# A helical minibinder against a MarR family regulator

The binder covered a helical surface of a MarR family transcriptional regulator from Alphaproteobacteria. Alanines and other nonpolar residues run along this surface, with charged and polar side chains among them.

Target sequence: MTSESQPGLTRDQVIAVRDACLCLHVQRAARALARQFDEAFRPFGLTNGQFSLLMALHQENPPTIGKLAPFLAMDRTTLTAALKPLERRGLVVTKPGEKDRRARHLHLTPEGRALMLRAHAVWVAAHAQLDTRLLAEGIDPDAMRAGLTQLARPPADPPKDQPLAQGITG

Starting binder, 66 residues: MSETSRKQIKRLRKSLRQLREKFAEIFKYAIEKGASEEEFEEILEEYASLLKKFAKQFKEILKREQ

Predicted starting complex, target first:
Amino acid sequence: MTSESQPGLTRDQVIAVRDACLCLHVQRAARALARQFDEAFRPFGLTNGQFSLLMALHQENPPTIGKLAPFLAMDRTTLTAALKPLERRGLVVTKPGEKDRRARHLHLTPEGRALMLRAHAVWVAAHAQLDTRLLAEGIDPDAMRAGLTQLARPPADPPKDQPLAQGITG
Amino acid sequence: MSETSRKQIKRLRKSLRQLREKFAEIFKYAIEKGASEEEFEEILEEYASLLKKFAKQFKEILKREQ
Repeated sequence: MTSESQPGLTRDQVIAVRDACLCLHVQRAARALARQFDEAFRPFGLTNGQFSLLMALHQENPPTIGKLAPFLAMDRTTLTAALKPLERRGLVVTKPGEKDRRARHLHLTPEGRALMLRAHAVWVAAHAQLDTRLLAEGIDPDAMRAGLTQLARPPADPPKDQPLAQGITG
Repeated sequence: MSETSRKQIKRLRKSLRQLREKFAEIFKYAIEKGASEEEFEEILEEYASLLKKFAKQFKEILKREQ
């Protein structure tokens, strides 16, 4: 490759970035899915993100904000702001803990649980359709999910038995 | 039947079972809260719409297997 006298990128180099960049592919897929699910949840007045919050609260042990935030990979301020519209709609409430009344636990209300169940039915049908479309294209949906989960992990710390850990991580 | 179609049908059957179970809960809650006739009709239309989506997917798989 002898492009020393021509600064910038060739057409082939631009195409290679477009086609190979995982960040670009993931961002495009995420935006498309978000639009699809925001539309699917529109009859319930929910965004996809709000549905995800309601689902995260559907559990036997209602979490505190402090436990929910790291689980969702959100900071507490962002999570608190995202919960306010759901609280105003009466879908979520904060209650003191039974053993530690200073702890504030997030609960789905009966109305929140009912709405979540209806939205979840839509989610089930939509994901069944997505999975069957992927399979028709020769793509294993479970392998895709596993790959995306790996990409979302923070960079691994070096193994303890490797002396070159510092200064190599990207 | 191809392995692809077998995997698709297995996933659709599982999802359809989940859908049926969810609507059983939804109808139970609606009855307990004294839902209006209009609210029941809305829930029934939602269920029917989702069932039609499953039926379409099953038909597409069976047609492909010819």

In the starting model, the binder's first helix ran from K7, against target L135, to Y29, against target P110 and A114. Its second helix came back alongside, touching the target from R118 to T132. All structures and binding outcomes here were computed, and none was measured. A script chose the changes, always in the binder, and each mutant was built from and compared with the working design, the best one up to that point.

## Target R118 to L135

The first mutant combined E42R and F54Y in the second helix. E42 had formed a salt bridge with target R118, and F54 had rested on target A125 and A128. The mutant ranked lower and was set aside. The binder shifted position, leaving R42 without a steady partner and Y54 only grazing target T132. Charge repulsion or a hydroxyl on a nonpolar patch could each have been responsible.

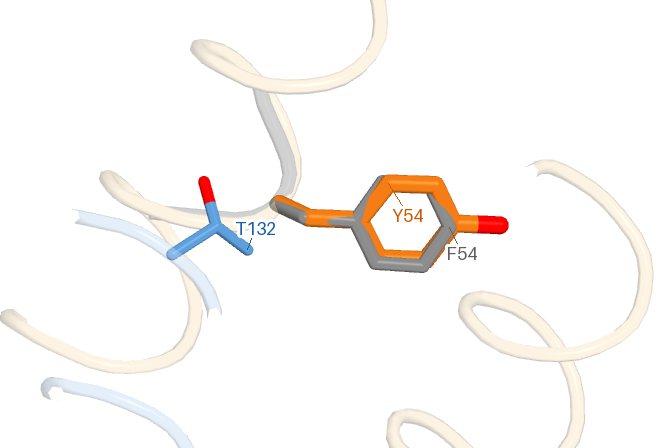
F54Y near target T132, with the old binder overlaid on the new pose; in close-ups, old side chains are gray, new ones orange and target residues blue. Here and below, any dashes link polar atoms that lie close in one sampled model; only those that persist from model to model count as bonds in the text.

K7R lengthened the basic side chain that lay against target L135. Predicted binding was essentially unchanged, so the working design kept lysine. The arginine held the L135 contact and added a salt bridge to target D140, perhaps too exposed to water to count for much.

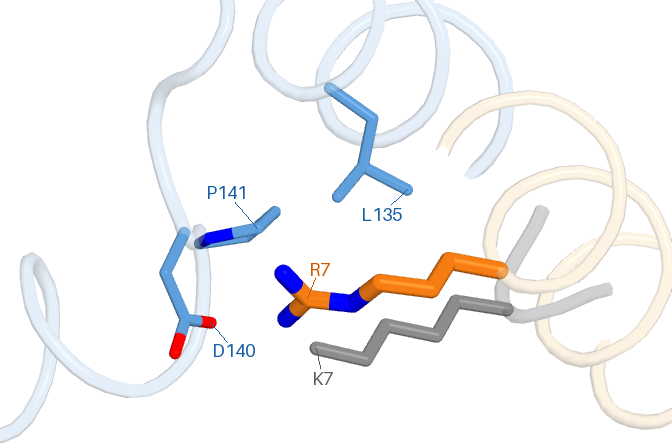
K7R with target L135, D140 and P141.

## Around target A121

F23K replaced a ring that packed against target A121. It was predicted to diminish binding sharply and was dropped. No reliable placement of the binder emerged. An alanine's methyl group cannot compensate a buried charge, and the ring may also have helped hold the binder's helices together.

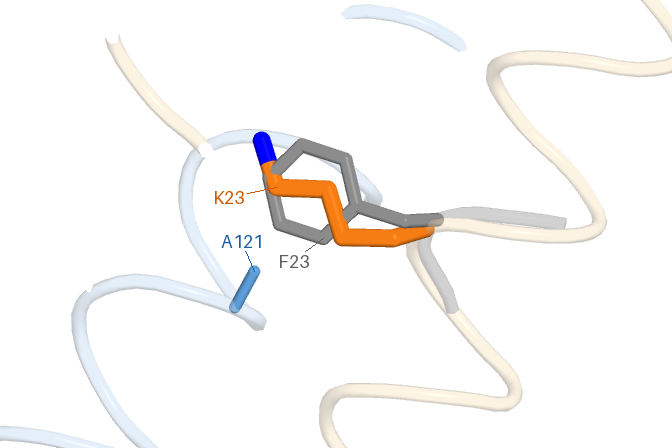
F23K near target A121, with the mutant overlaid on the earlier design's pose.

L19Y and K22H came together. L19 had touched target A121, and K22 had lain across target L117 and H120. The pair was expected to reduce affinity and was not kept. Y19 spread over A121, V124 and A125, hydrogen bonding to the A125 backbone, while H22 bonded to H120 and touched A121. However, binder L12 lost target T132, and the E42 salt bridge disappeared. The rings may have gained local contacts at the expense of the overall fit.

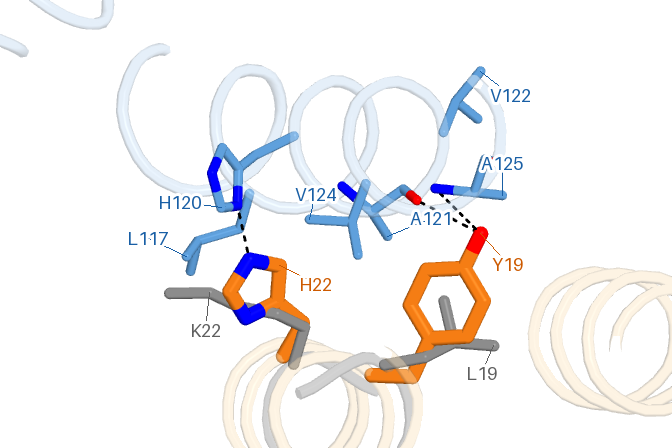
L19Y and K22H with target L117, H120, A121, V122, V124 and A125.

## Target Q129 to R145

K7R, at the contact with target L135, returned alongside K53I, which replaced a lysine with no steady target partner. This mutant ranked higher and became the working design. R7 again reached target D140, I53 packed against target Q129, and binder R11 added packing on target D131. Since K7R alone had made no clear difference, K53I was the likelier cause, probably by giving the carbon chain of Q129 a nonpolar neighbor.

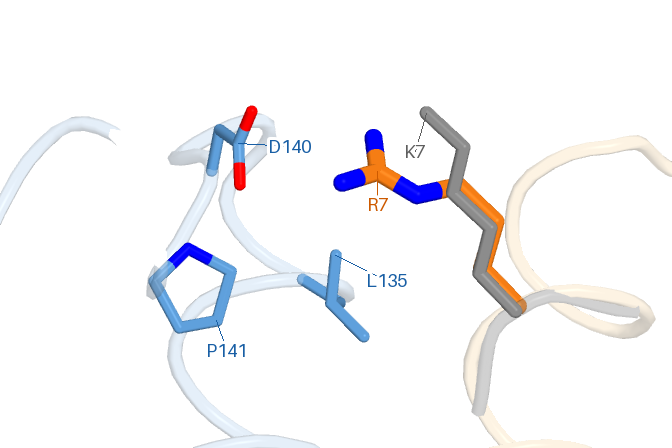
K7R in the double mutant, with target L135, D140 and P141.

The next mutant carried R11S and Q57L. R11 had packed on target D131 and P141 and formed salt bridges with D131 and D142, but it also sat near the like charge of R145. Q57 had touched target Q129 and hydrogen bonded to T132. Together the changes were expected to enhance affinity, and both were carried forward.

S11 only brushed D131 and L135, while L57 packed on Q129 and T132. Elsewhere, binder K22 gained target A121 and a hydrogen bond to H120, and Y29 reached target R113, though L12 lost T132. Relief of repulsion and added nonpolar packing are both plausible reasons, and this mutant could not separate them.

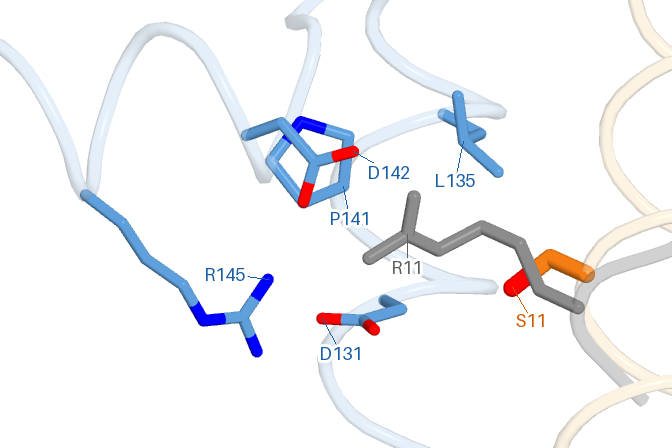
R11S with target D131, L135, P141, D142 and R145.

Q8M and S11F followed. Q8 had packed on target T132 and L135 and hydrogen bonded to the T132 backbone, whereas S11 had made only light contact with D131 and L135. The mutant ranked far lower and was discarded. M8 lay against D131 and L135, and F11 scarcely reached target V124. Binder L57 gained target A128, but R7, K22 and Y29 each lost a contact. Methionine cannot replace the amide's hydrogen bond, although the bulk of F11 may also have mattered.

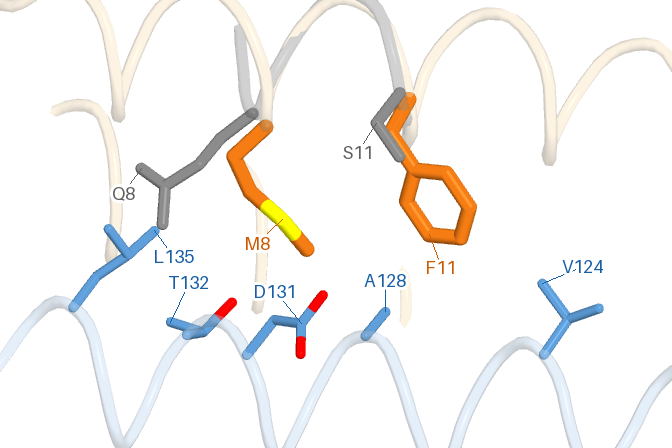
Q8M and S11F with target V124, A128, D131, T132 and L135, the old binder overlaid on the new pose.

Q8W altered the same contact with target T132 and L135, this time with K33N, at a lysine that grazed target P110, E111 and A114. A large drop in affinity was predicted, and neither change was kept. W8 touched only L135, and N33 had no steady partner. L57 again gained A128, while R7 left L135 and K22 lost its bond to H120. Both Q8 replacements gave up T132, suggesting that this contact anchored the helix, though neither was tested alone.

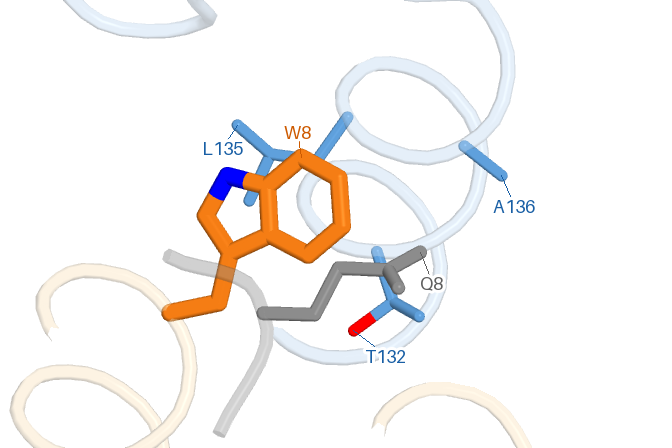
Q8W with target T132, L135 and A136.

## Target P110 to V122

I26D and Y29M changed neighboring turns of the first helix. I26 had packed on target L117 and R118. Y29 had covered target P110, R113, A114 and L117 and hydrogen bonded to the P110 backbone. The mutant ranked far below the working design, which stayed as it was, and the complex could not be modelled with confidence. Placing a carboxylate against leucine and removing a broad ring could both have been costly.

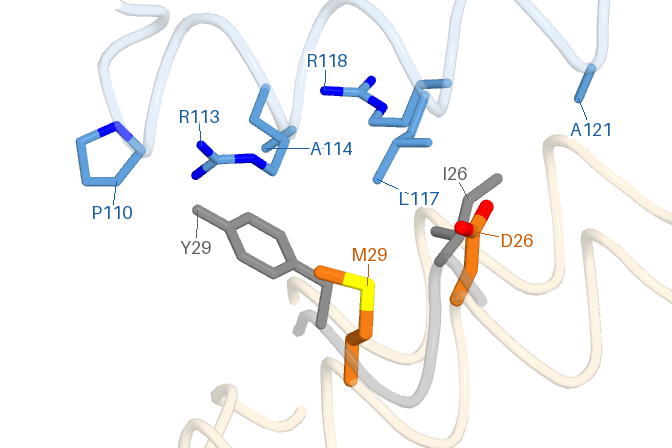
I26D and Y29M with target P110, R113, A114, L117, R118 and A121.

E46W exchanged a glutamate that was salt bridged to target R118. The change was expected to reduce affinity greatly and was dropped. Tryptophan touched more of the target, reaching F44, R118, A121 and V122, but binder K22 lost its bond to H120, and both E25 and Y29 lost R113. The ring removed a polar partner for R118 and may have wedged the first helix away.

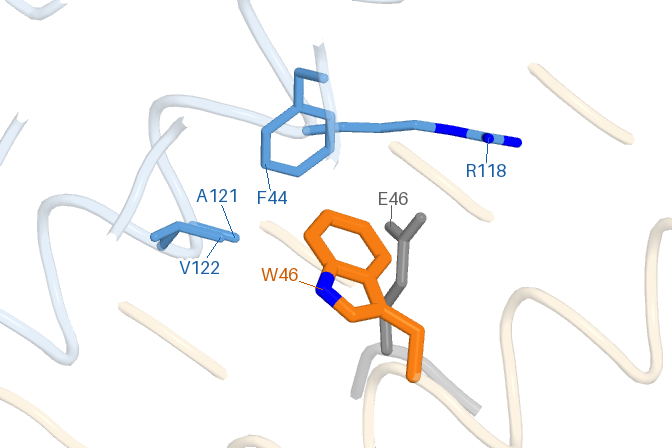
E46W with target F44, R118, A121 and V122.

Y29N, on its own, replaced the ring spanning target P110, R113, A114 and L117. Predicted binding fell steeply, so tyrosine stayed. N29 made only a glancing contact with L117, and K22 lost its bond to H120. A short polar side chain apparently could not cover this largely nonpolar patch.

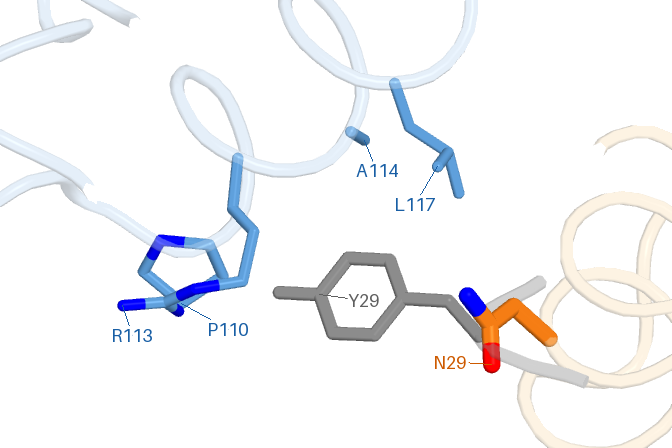
Y29N with target P110, R113, A114 and L117.

K22R was paired with E46Q. K22 had packed on target H120 and A121, with a hydrogen bond to H120, and E46 had paired with target R118. The mutant ranked about level and was not adopted. R22 kept the lysine's contacts and added L117. Q46 packed on R118 and hydrogen bonded to its side chain and backbone, while the E42 salt bridge was lost. Hydrogen bonds may have stood in for the charge pair, unless the two changes offset each other.

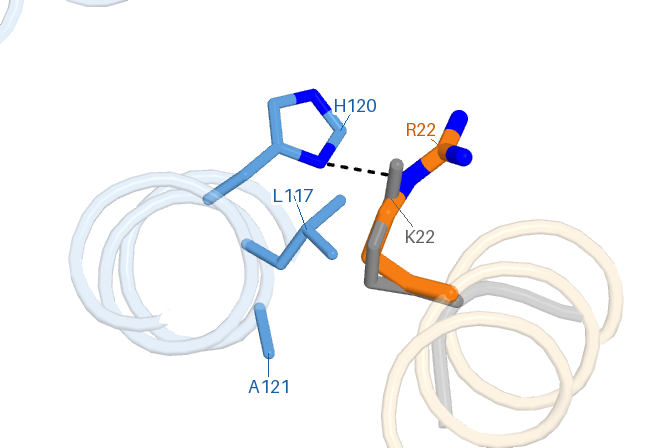
K22R with target L117, H120 and A121.

R7K and E42Q each altered a salt bridge. R7 had paired with target D140 while touching L135, and E42 had paired with target R118. The combination was predicted to boost binding and became the working design. K7 retained only L135, and Q42 made just slight contact with R118. The contacts do not explain the gain, but both bridges appear to have been dispensable.

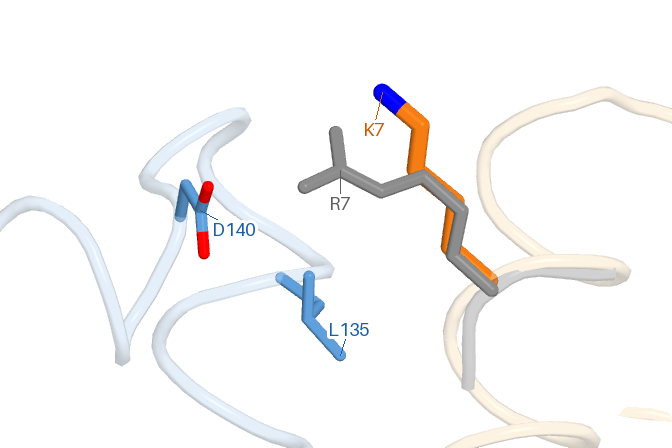
R7K with target L135 and D140.

Y29D and E46Y changed the ring on target P110 to L117 and the remaining acidic partner of target R118. This mutant ranked much lower and was set aside. D29 only skimmed A114, and Y46 packed on F44 and V122 instead of R118. Binder Q18 gained target V124, but Q8 lost packing on T132 and K22 lost A121 and its bond to H120. The result echoed Y29N and E46W, so either change might have been enough.

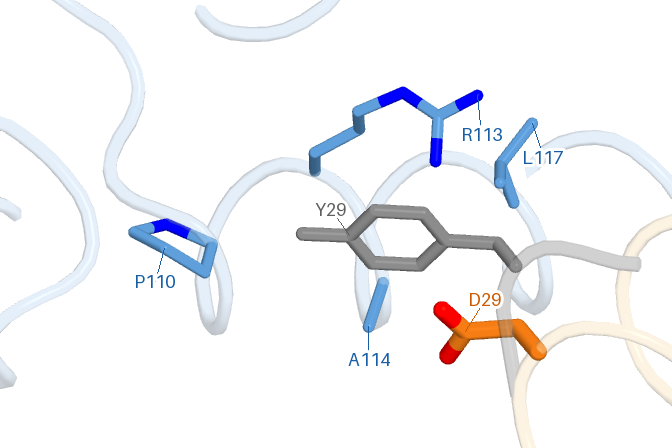
Y29D with target P110, R113, A114 and L117.

## Target L117 to T132

Q18V replaced a glutamine that lightly touched target V124. It was expected to reduce affinity, and glutamine was retained. Valine did pack on V124, so the contacts do not account for the loss. One possibility is that its branched side chain suited the helix less well.

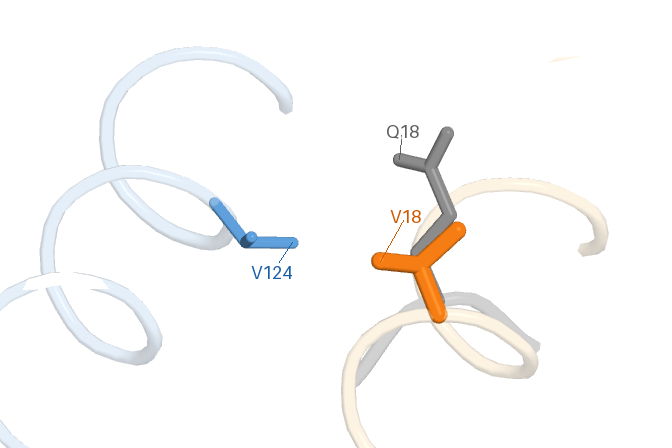
Q18V with target V124.

E46K reversed the charge facing target R118, while F54Y again altered the ring on target A125 and A128. The pair was predicted to diminish binding severely and was discarded. The binder adopted a different pose, with K46 on V122 and A125 and Y54 on T132. Both F54Y mutants moved, but both also put a positive charge near R118, so the causes remained entangled.

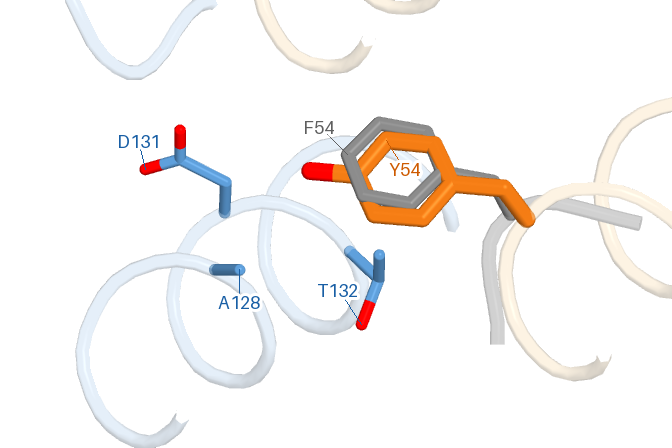
F54Y with target A128, D131 and T132, the old binder overlaid on the new pose.

K22I replaced the lysine that touched target A121 and H120 and hydrogen bonded to the latter. The mutant ranked higher and was kept. I22 packed on L117, H120 and A121. Binder Q18 gained V124 and L57 gained A128, while Y29 lost R113, L117 and its backbone hydrogen bond but stayed on P110 and A114. Arginine had reached the same three residues without a gain in its paired mutant, so the benefit probably came from covering them with an uncharged, nonpolar side chain.

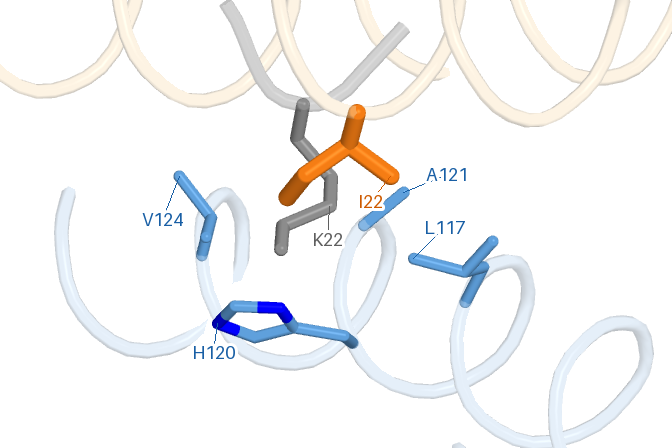
K22I with target L117, H120, A121 and V124.

## The whole interface

The K22I mutant was the best design overall. It differed from the start by R11S, K22I, E42Q, K53I and Q57L, ranked far higher, and had a confidently predicted interface.

Final binder: MSETSRKQIKSLRKSLRQLREIFAEIFKYAIEKGASEEEFEQILEEYASLLKIFAKLFKEILKREQ

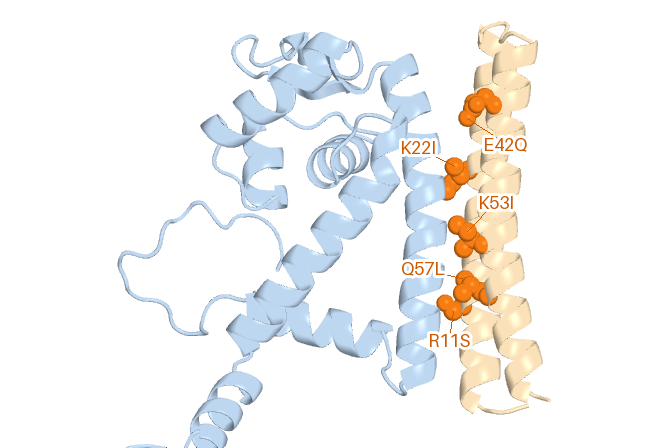
The final complex, with the target in pale blue, the binder in pale orange and side chains that differ from the start as orange spheres.

The predictions favor a nonpolar core over target L117 to A128, supplied by binder L19, I22, F23, I26, L50 and F54, and extended onto Q129 and T132 by I53 and L57. At one end they favor a broad ring at position 29, covering target P110 and A114. At the other they appear to favor Q8, hydrogen bonded to the T132 backbone. Target R118 was best served by glutamate at position 46, with glutamine tolerated in one paired mutant, while salt bridges from positions 7, 11 and 42 were dispensable.

The predictions argue against charges at positions 23 and 26, short polar residues at 29, aromatic rings at 46, valine at 18, tyrosine at 54 and positive charges facing R118, although several of these were seen only in pairs. Added contacts deserve particular caution when a bulkier side chain gains them by loosening the rest of the interface.